Researcher: The target is a DUF3617 domain-containing protein from Comamonas, possibly just one domain of it. The site is mostly strands, flanked by helix and loops, and the binder is a 73-residue minibinder.

Target: MKTIPGGQWELTSRVDHAEKATPPQLGCLSAEGLARGLQELVTTVQSEQRCTIQLTSNTDALGVLELRCPKDGRELVPAVMEFRRPAPDRLEVRSQLQFGPRSMHLAQDYQWKGACPQ

Starting binder: QFAEQMRILARARIIRNTLSEEEAKKELRKLIQEAKAEVARLKAAGDPSDPIYIQQLEDVIAMLELLVEELDQ

Predicted starting complex, target first:
């Protein structure tokens, strides 16, 4: 997946298909912090929860991670996290997780807004 | 960071999928309180410099609160 630029980013979220998204939140993110955060996802979760993470797609516009933990129980589908770049100034993150019989969804939309304020 | 979101969600998955409903509610409530304490710590460290990280944690908290609410029925 292509490098994510640093700058001022705006986050809007929908928890489990909520009718209303959260109010937008602005933050200043570095390209190095974004890259490190995605890379640390694999190592931190594997070491702390003894889970395996597999990258099942890795193109310029799409990264897909599947998470399997040994204590998730039999026949459970993996947790799935999709990182999608629909444009150079956008990042869409979609997570789908199974909690017993309940499937839950988290949608996080990031929009680049420009350079960070001084 | 994305890693912290997934760490909490992975723990919650293990709790819900390996414990009885009664025990899962109890452990999920503990996890929610730990996540809320982290949000409070970030806010109390002065003016938090990363509202995005706080929102990522609040999204996860909201998911877990829905899960607990449904188990309470």

How do they meet?

Modeller: Binder helices 1 and 3 lie against hydrophobic target residues such as Met81, Leu97, Phe99 and Leu106, with polar contacts around them. All structures and binding outcomes here are computed predictions, and none has been measured.

Researcher: Each round mutates the binder's parent sequence, the best so far. What does R11M/Q56N do?

Modeller: Predicted binding is greatly reduced, and no reliable pose emerges. Binder Arg11 only grazes target Gln49, while Gln56 hydrogen-bonds to target Tyr110. The shorter asparagine may not reach, but either mutation could be responsible.

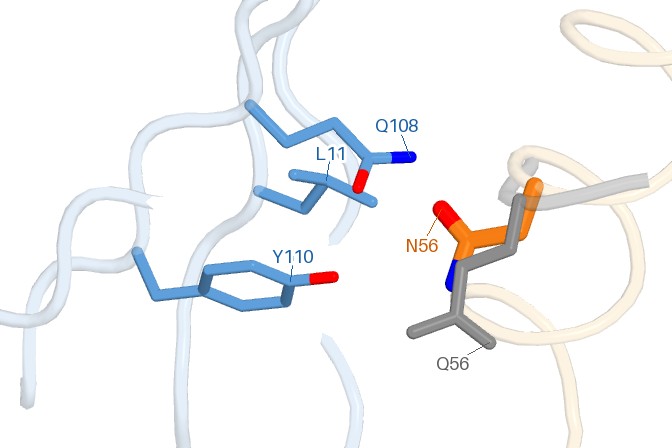
Q56N on the parent's pose near target Leu11, Gln108 and Tyr110, with old side chains gray, new ones orange and target residues blue. Only one of the repeated predictions is pictured each time, with dashes for its possible hydrogen bonds; the text follows the consensus of the predictions, so the two can differ.

Researcher: And R11Y/I14M?

Modeller: Again predicted binding falls sharply, leaving the pose uncertain. The parent's Ile14 packs against target Cys69 and Lys71. Flexible methionine might fit less well, though tyrosine's effect cannot be separated.

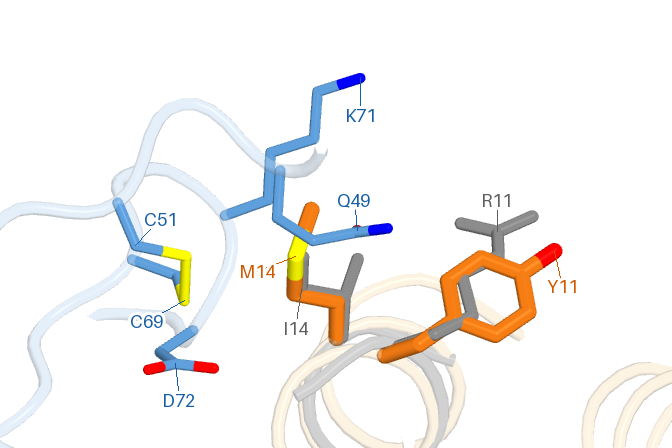
R11Y/I14M on the parent's pose, near target Gln49, Cys69 and Lys71.

Researcher: What about R16M?

Modeller: This alone greatly reduces predicted binding, with no dependable pose. Binder Arg16 rests on target Phe99 and Gly100. Methionine could also pack, so arginine's reach or polar tip may matter.

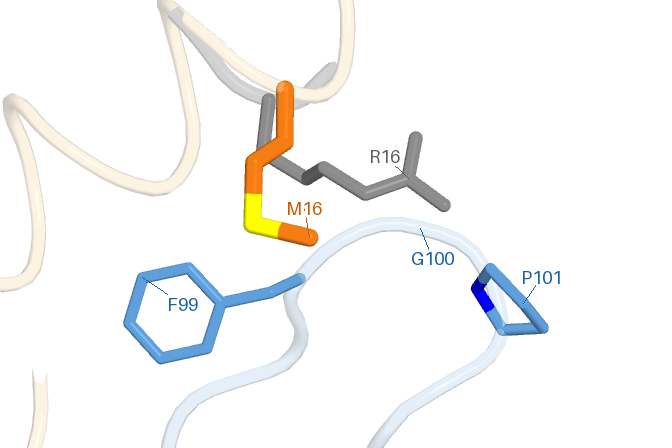
R16M on the parent's pose, near target Phe99, Gly100 and Pro101.

Researcher: How does Q1D/R11L fare?

Modeller: Predicted binding drops steeply, and the binder cannot be placed confidently. Binder Gln1 merely brushes target Gly37 and Glu40, and Arg11 is similarly peripheral, so these contacts explain little. Both mutations do make the binder more negative.

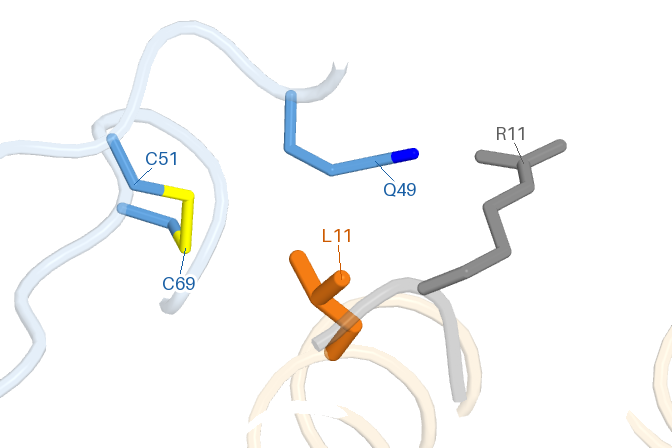
R11L on the parent's pose, near target Gln49, Cys51 and Cys69.

Researcher: What happens with E70D, in helix 3?

Modeller: Predicted binding is essentially unchanged, so the parent sequence stays. Aspartate gives up glutamate's packing on target Arg102 but keeps the salt bridge, suggesting that charge counts more than length.

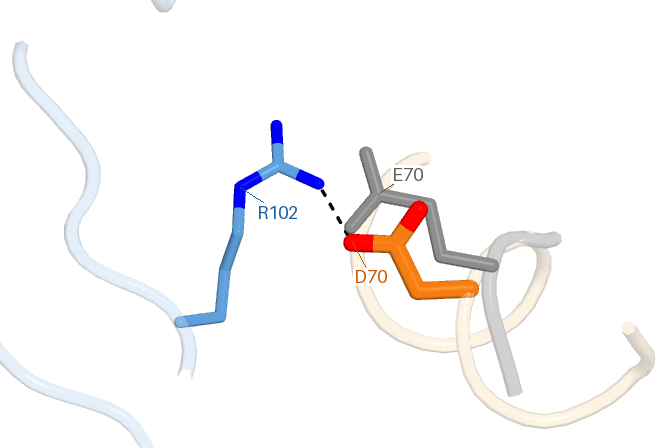
E70D beside target Arg102.

Researcher: And R13Y, in helix 1?

Modeller: Predicted binding is improved, and this becomes the parent sequence. Arg13 forms a salt bridge with target Asp72 and packs on Ala79, Leu97 and Phe99. Tyrosine instead packs on target Leu67, Cys69, Leu76 and Ala79, keeping a hydrogen bond to the Val77 backbone. This largely nonpolar patch seems to suit an uncharged side chain.

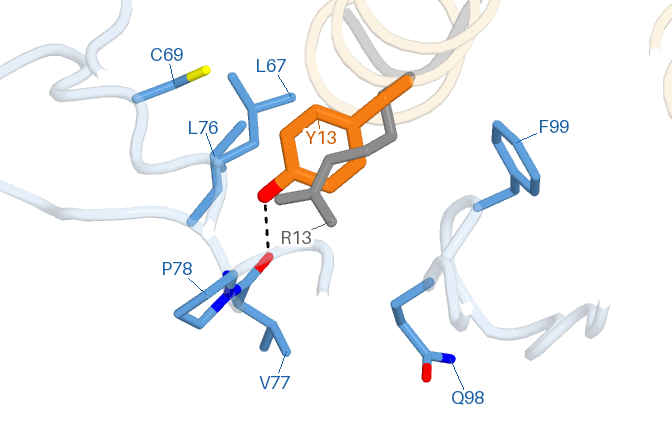
R13Y among target Leu67, Cys69, Leu76 and Val77.

Researcher: What does F2Y/R16L do?

Modeller: It greatly reduces predicted binding, and the binder sits differently. Position 2 leaves its packing on target Phe83 and Tyr110 for Leu29, Gly33, Leu34 and Gly37, now hydrogen-bonding to Tyr110. Binder Leu16 meets target Leu97 instead of Phe99 and Gly100. Either mutation could drive the shift.

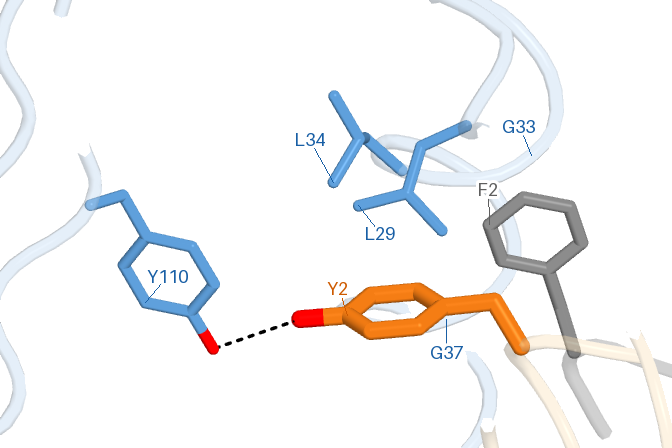
F2Y, with the old binder laid onto the new pose, near target Leu29, Leu34 and Tyr110.

Researcher: How about R11S/Y13W?

Modeller: Predicted binding is reduced. Binder Ser11 makes no lasting contact. Trp13 gains target Pro78 and Phe99 but loses Leu67 and Ala79, and its hydrogen bond moves from the Val77 backbone to that of Gln98. The larger ring may fit awkwardly, though serine could contribute.

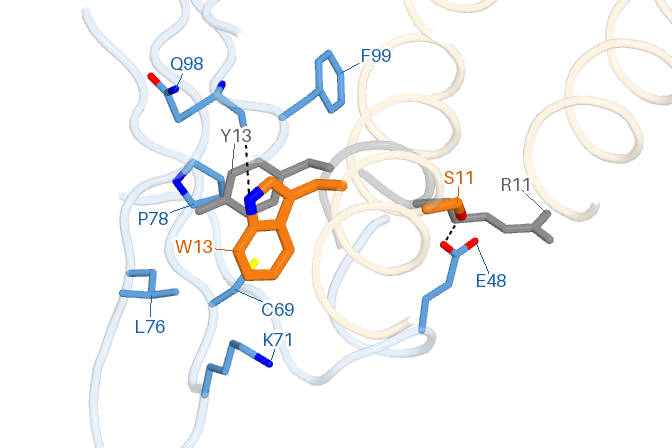
R11S/Y13W near target Glu48, Pro78, Gln98 and Phe99.

Researcher: And Y13N/L67W?

Modeller: This pair lowers predicted binding. Binder Asn13 packs only on target Pro78 and Leu97, without tyrosine's hydrogen bond. Binder Trp67 keeps target Phe99 but trades Arg102 for Met104. A small polar residue at 13 plausibly covers the nonpolar patch poorly, but its effect is not isolated.

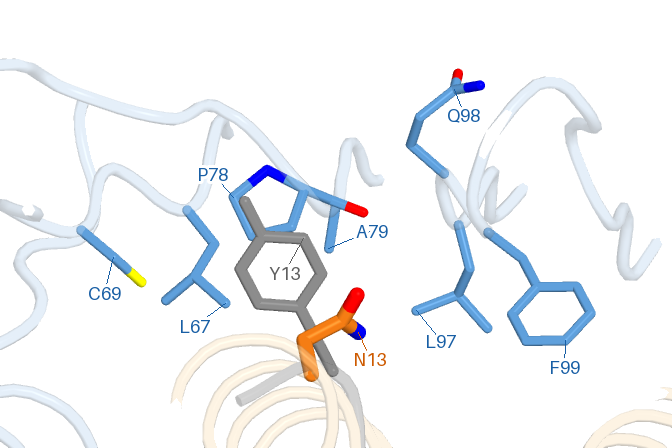
Y13N near target Leu67, Pro78 and Leu97.

Researcher: What comes of Y13M/D59I?

Modeller: A large reduction in predicted binding. Binder Met13 packs on target Pro78, Ala79, Leu97 and Phe99, losing Leu67 and the Val77 bond. The parent's Asp59 hydrogen-bonds to target Ser13 and Gln108, whereas isoleucine just packs on Thr22. Binder Gln5 also loses its bond to Gln108, so a disrupted polar network is a possible cause.

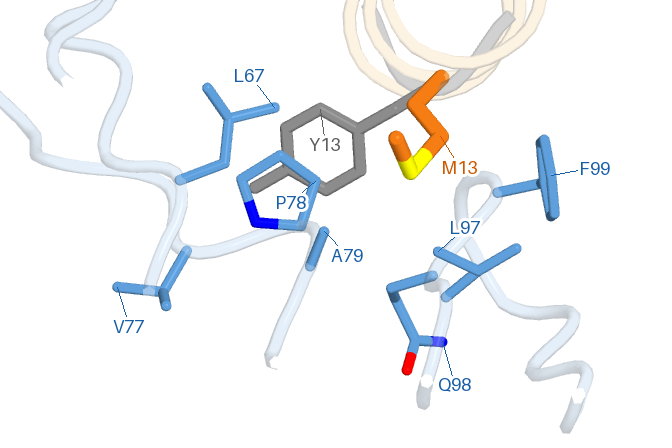
Y13M near target Pro78, Ala79, Leu97 and Phe99.

Researcher: What about M6V/Y13V?

Modeller: Predicted binding improves, making this the parent sequence. Binder Val6 keeps target Met81 and exchanges Leu41 and Ile53 for Val45. Val13 lacks tyrosine's hydrogen bond but packs on target Leu67, Pro78, Leu97 and Phe99. Binder Phe2 also gains target Leu34 and Leu91. Smaller side chains may let helix 1 seat better, though neither mutation can be credited alone.

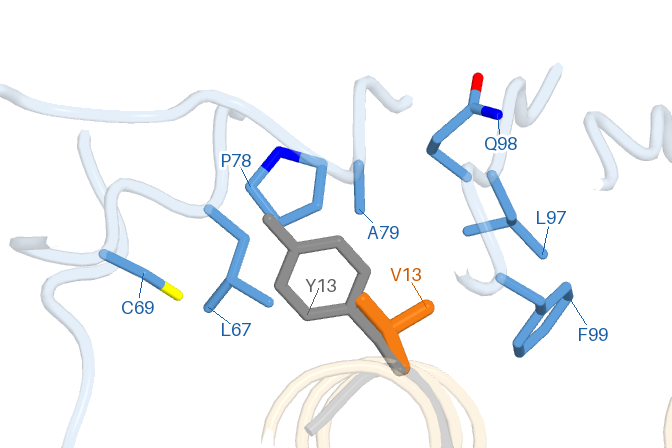
Y13V among target Leu67, Pro78, Leu97 and Phe99.

Researcher: How does R11Q/D59H fare?

Modeller: Predicted binding is much reduced, without a trustworthy pose. Binder Arg11 only skims target Glu48 and Gln49. Bulkier histidine may not reproduce Asp59's bonds to target Ser13 and Gln108, but both mutations remain suspects.

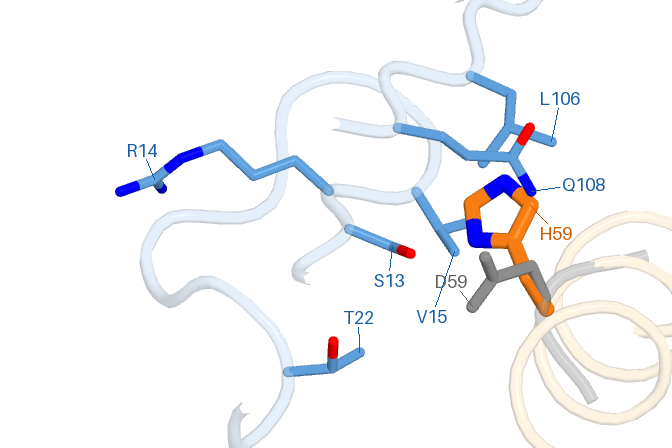
D59H on the parent's pose, near target Ser13, Leu106 and Gln108.

Researcher: And V6M/V13F?

Modeller: Predicted binding falls a long way. Binder Met6 swaps target Val45 for Leu41. Phe13 keeps target Pro78 but exchanges Leu67, Leu97 and Phe99 for Cys69 and Gln98. Binder Ala10 also loses target Leu67. Bulk alone is an incomplete explanation, since Met6 with Tyr13 served as an earlier parent.

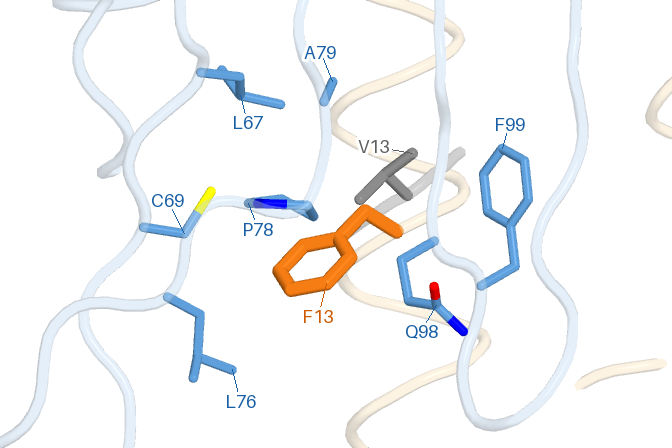
V13F near target Cys69, Pro78 and Gln98.

Researcher: What does E70I do?

Modeller: It reduces predicted binding. Isoleucine packs on target Arg102 and Met104 but cannot form the salt bridge, and binder Leu9 and Val13 lose target Leu97. Since aspartate is tolerated, the negative charge probably matters.

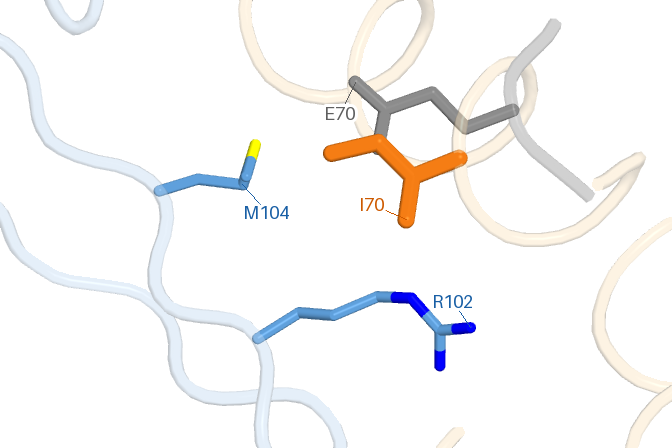
E70I beside target Arg102 and Met104.

Researcher: How about R11K?

Modeller: Predicted binding stays about level. Lysine loses arginine's faint touch on target Glu48 and Gln49, so that contact appears dispensable. It does preserve the positive charge.

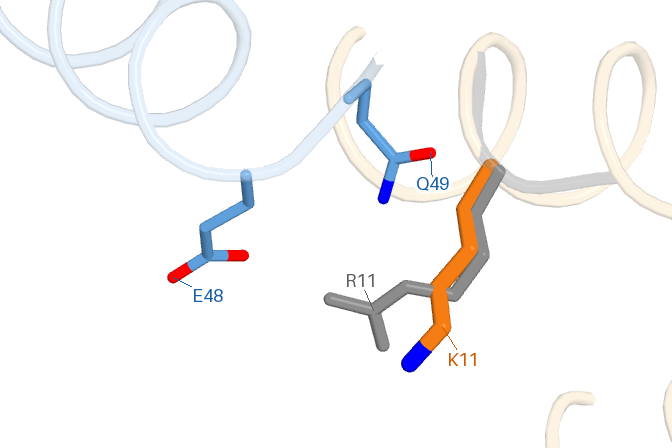
R11K near target Glu48 and Gln49.

Researcher: And L9F?

Modeller: There is no appreciable change in predicted binding. Phenylalanine keeps leucine's packing on target Leu97 and adds Ser95 and Leu106. The ring apparently fits, but extra contacts bring no clear benefit.

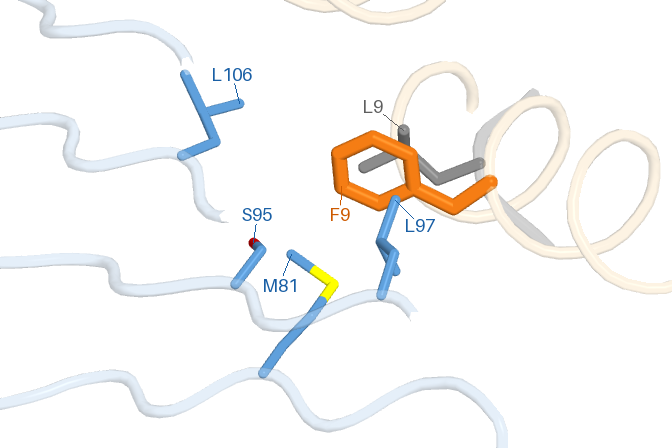
L9F near target Ser95, Leu97 and Leu106.

Researcher: What happens with I52L/D59G?

Modeller: Predicted binding is reduced. Binder Leu52 retains packing on target Trp9, Leu11, Gly27 and Leu29 and adds Tyr110. Gly59 loses the bonds to target Ser13 and Gln108, and glycine tends to destabilize helices, making it the likelier, though unproven, cause.

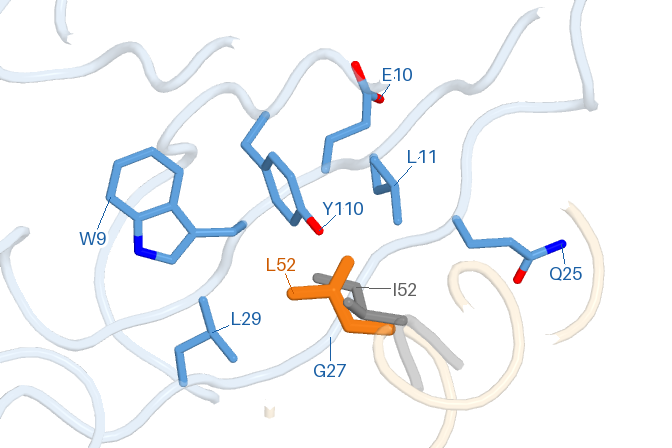
I52L among target Trp9, Leu11, Leu29 and Tyr110.

Researcher: What about P51H?

Modeller: Predicted binding is effectively unchanged. Proline hardly meets target Gln25 and Leu26, while histidine hydrogen-bonds to the Leu26 backbone. At this edge, the bond may simply replace one with water.

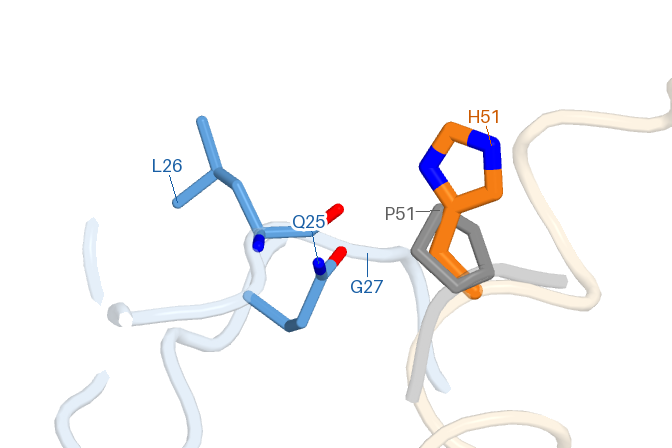
P51H near target Gln25, Leu26 and Gly27.

Researcher: And R16L/Q56Y?

Modeller: Predicted binding is greatly reduced, and the pose changes. Binder Leu16 keeps target Phe99 but trades Gly100 for Leu97. Tyr56 loses glutamine's bond to target Tyr110 and finds no steady partner. Either loss could contribute.

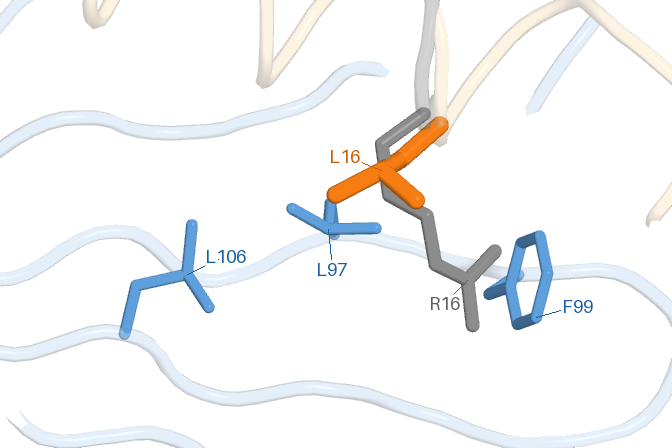
R16L, with the old binder laid onto the new pose, near target Leu97 and Phe99.

Researcher: Which design is best overall?

Modeller: The M6V/Y13V parent sequence, which differs from the start by M6V/R13V. Its predicted binding is improved over the start, and its interface is modelled with confidence.

Final binder: QFAEQVRILARAVIIRNTLSEEEAKKELRKLIQEAKAEVARLKAAGDPSDPIYIQQLEDVIAMLELLVEELDQ

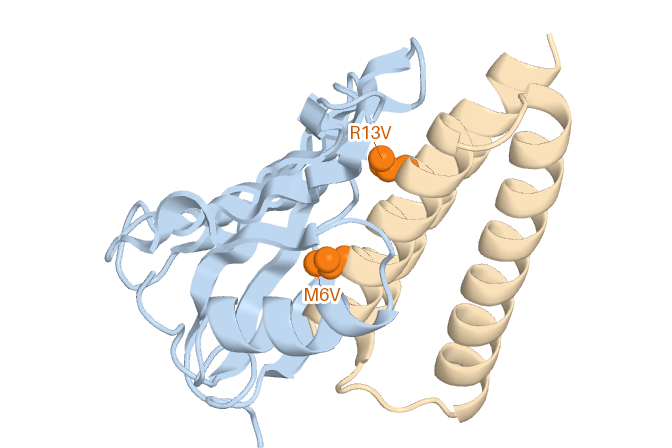
The final complex, with the target pale blue, the binder pale orange and side chains that differ from the start as orange spheres.

Researcher: What does this target want from a binder?

Modeller: The predictions favor a hydrophobic face on helix 1: Phe2 against target Phe83 and Tyr110, and the compact pair Val6 and Val13, against target Val45 and Met81 and the Leu67, Leu97 and Phe99 patch, respectively. Position 9 accepts leucine or phenylalanine. On helix 3, the best model has Ile52 covering target Trp9 and Leu11, and Met63 covering Phe99 and Met104.

Around this face, they favor Arg16 beside target Phe99 and Gly100, and an acid at 70 facing target Arg102. Asp59, bonding to target Ser13 and Gln108, and Gln56, bonding to Tyr110, also look worth keeping, as does a positive charge at 11, although that evidence comes from paired mutations. Avoid replacing these polar residues with hydrophobic ones, and do not expect added bulk or an extra contact to improve predicted binding by itself.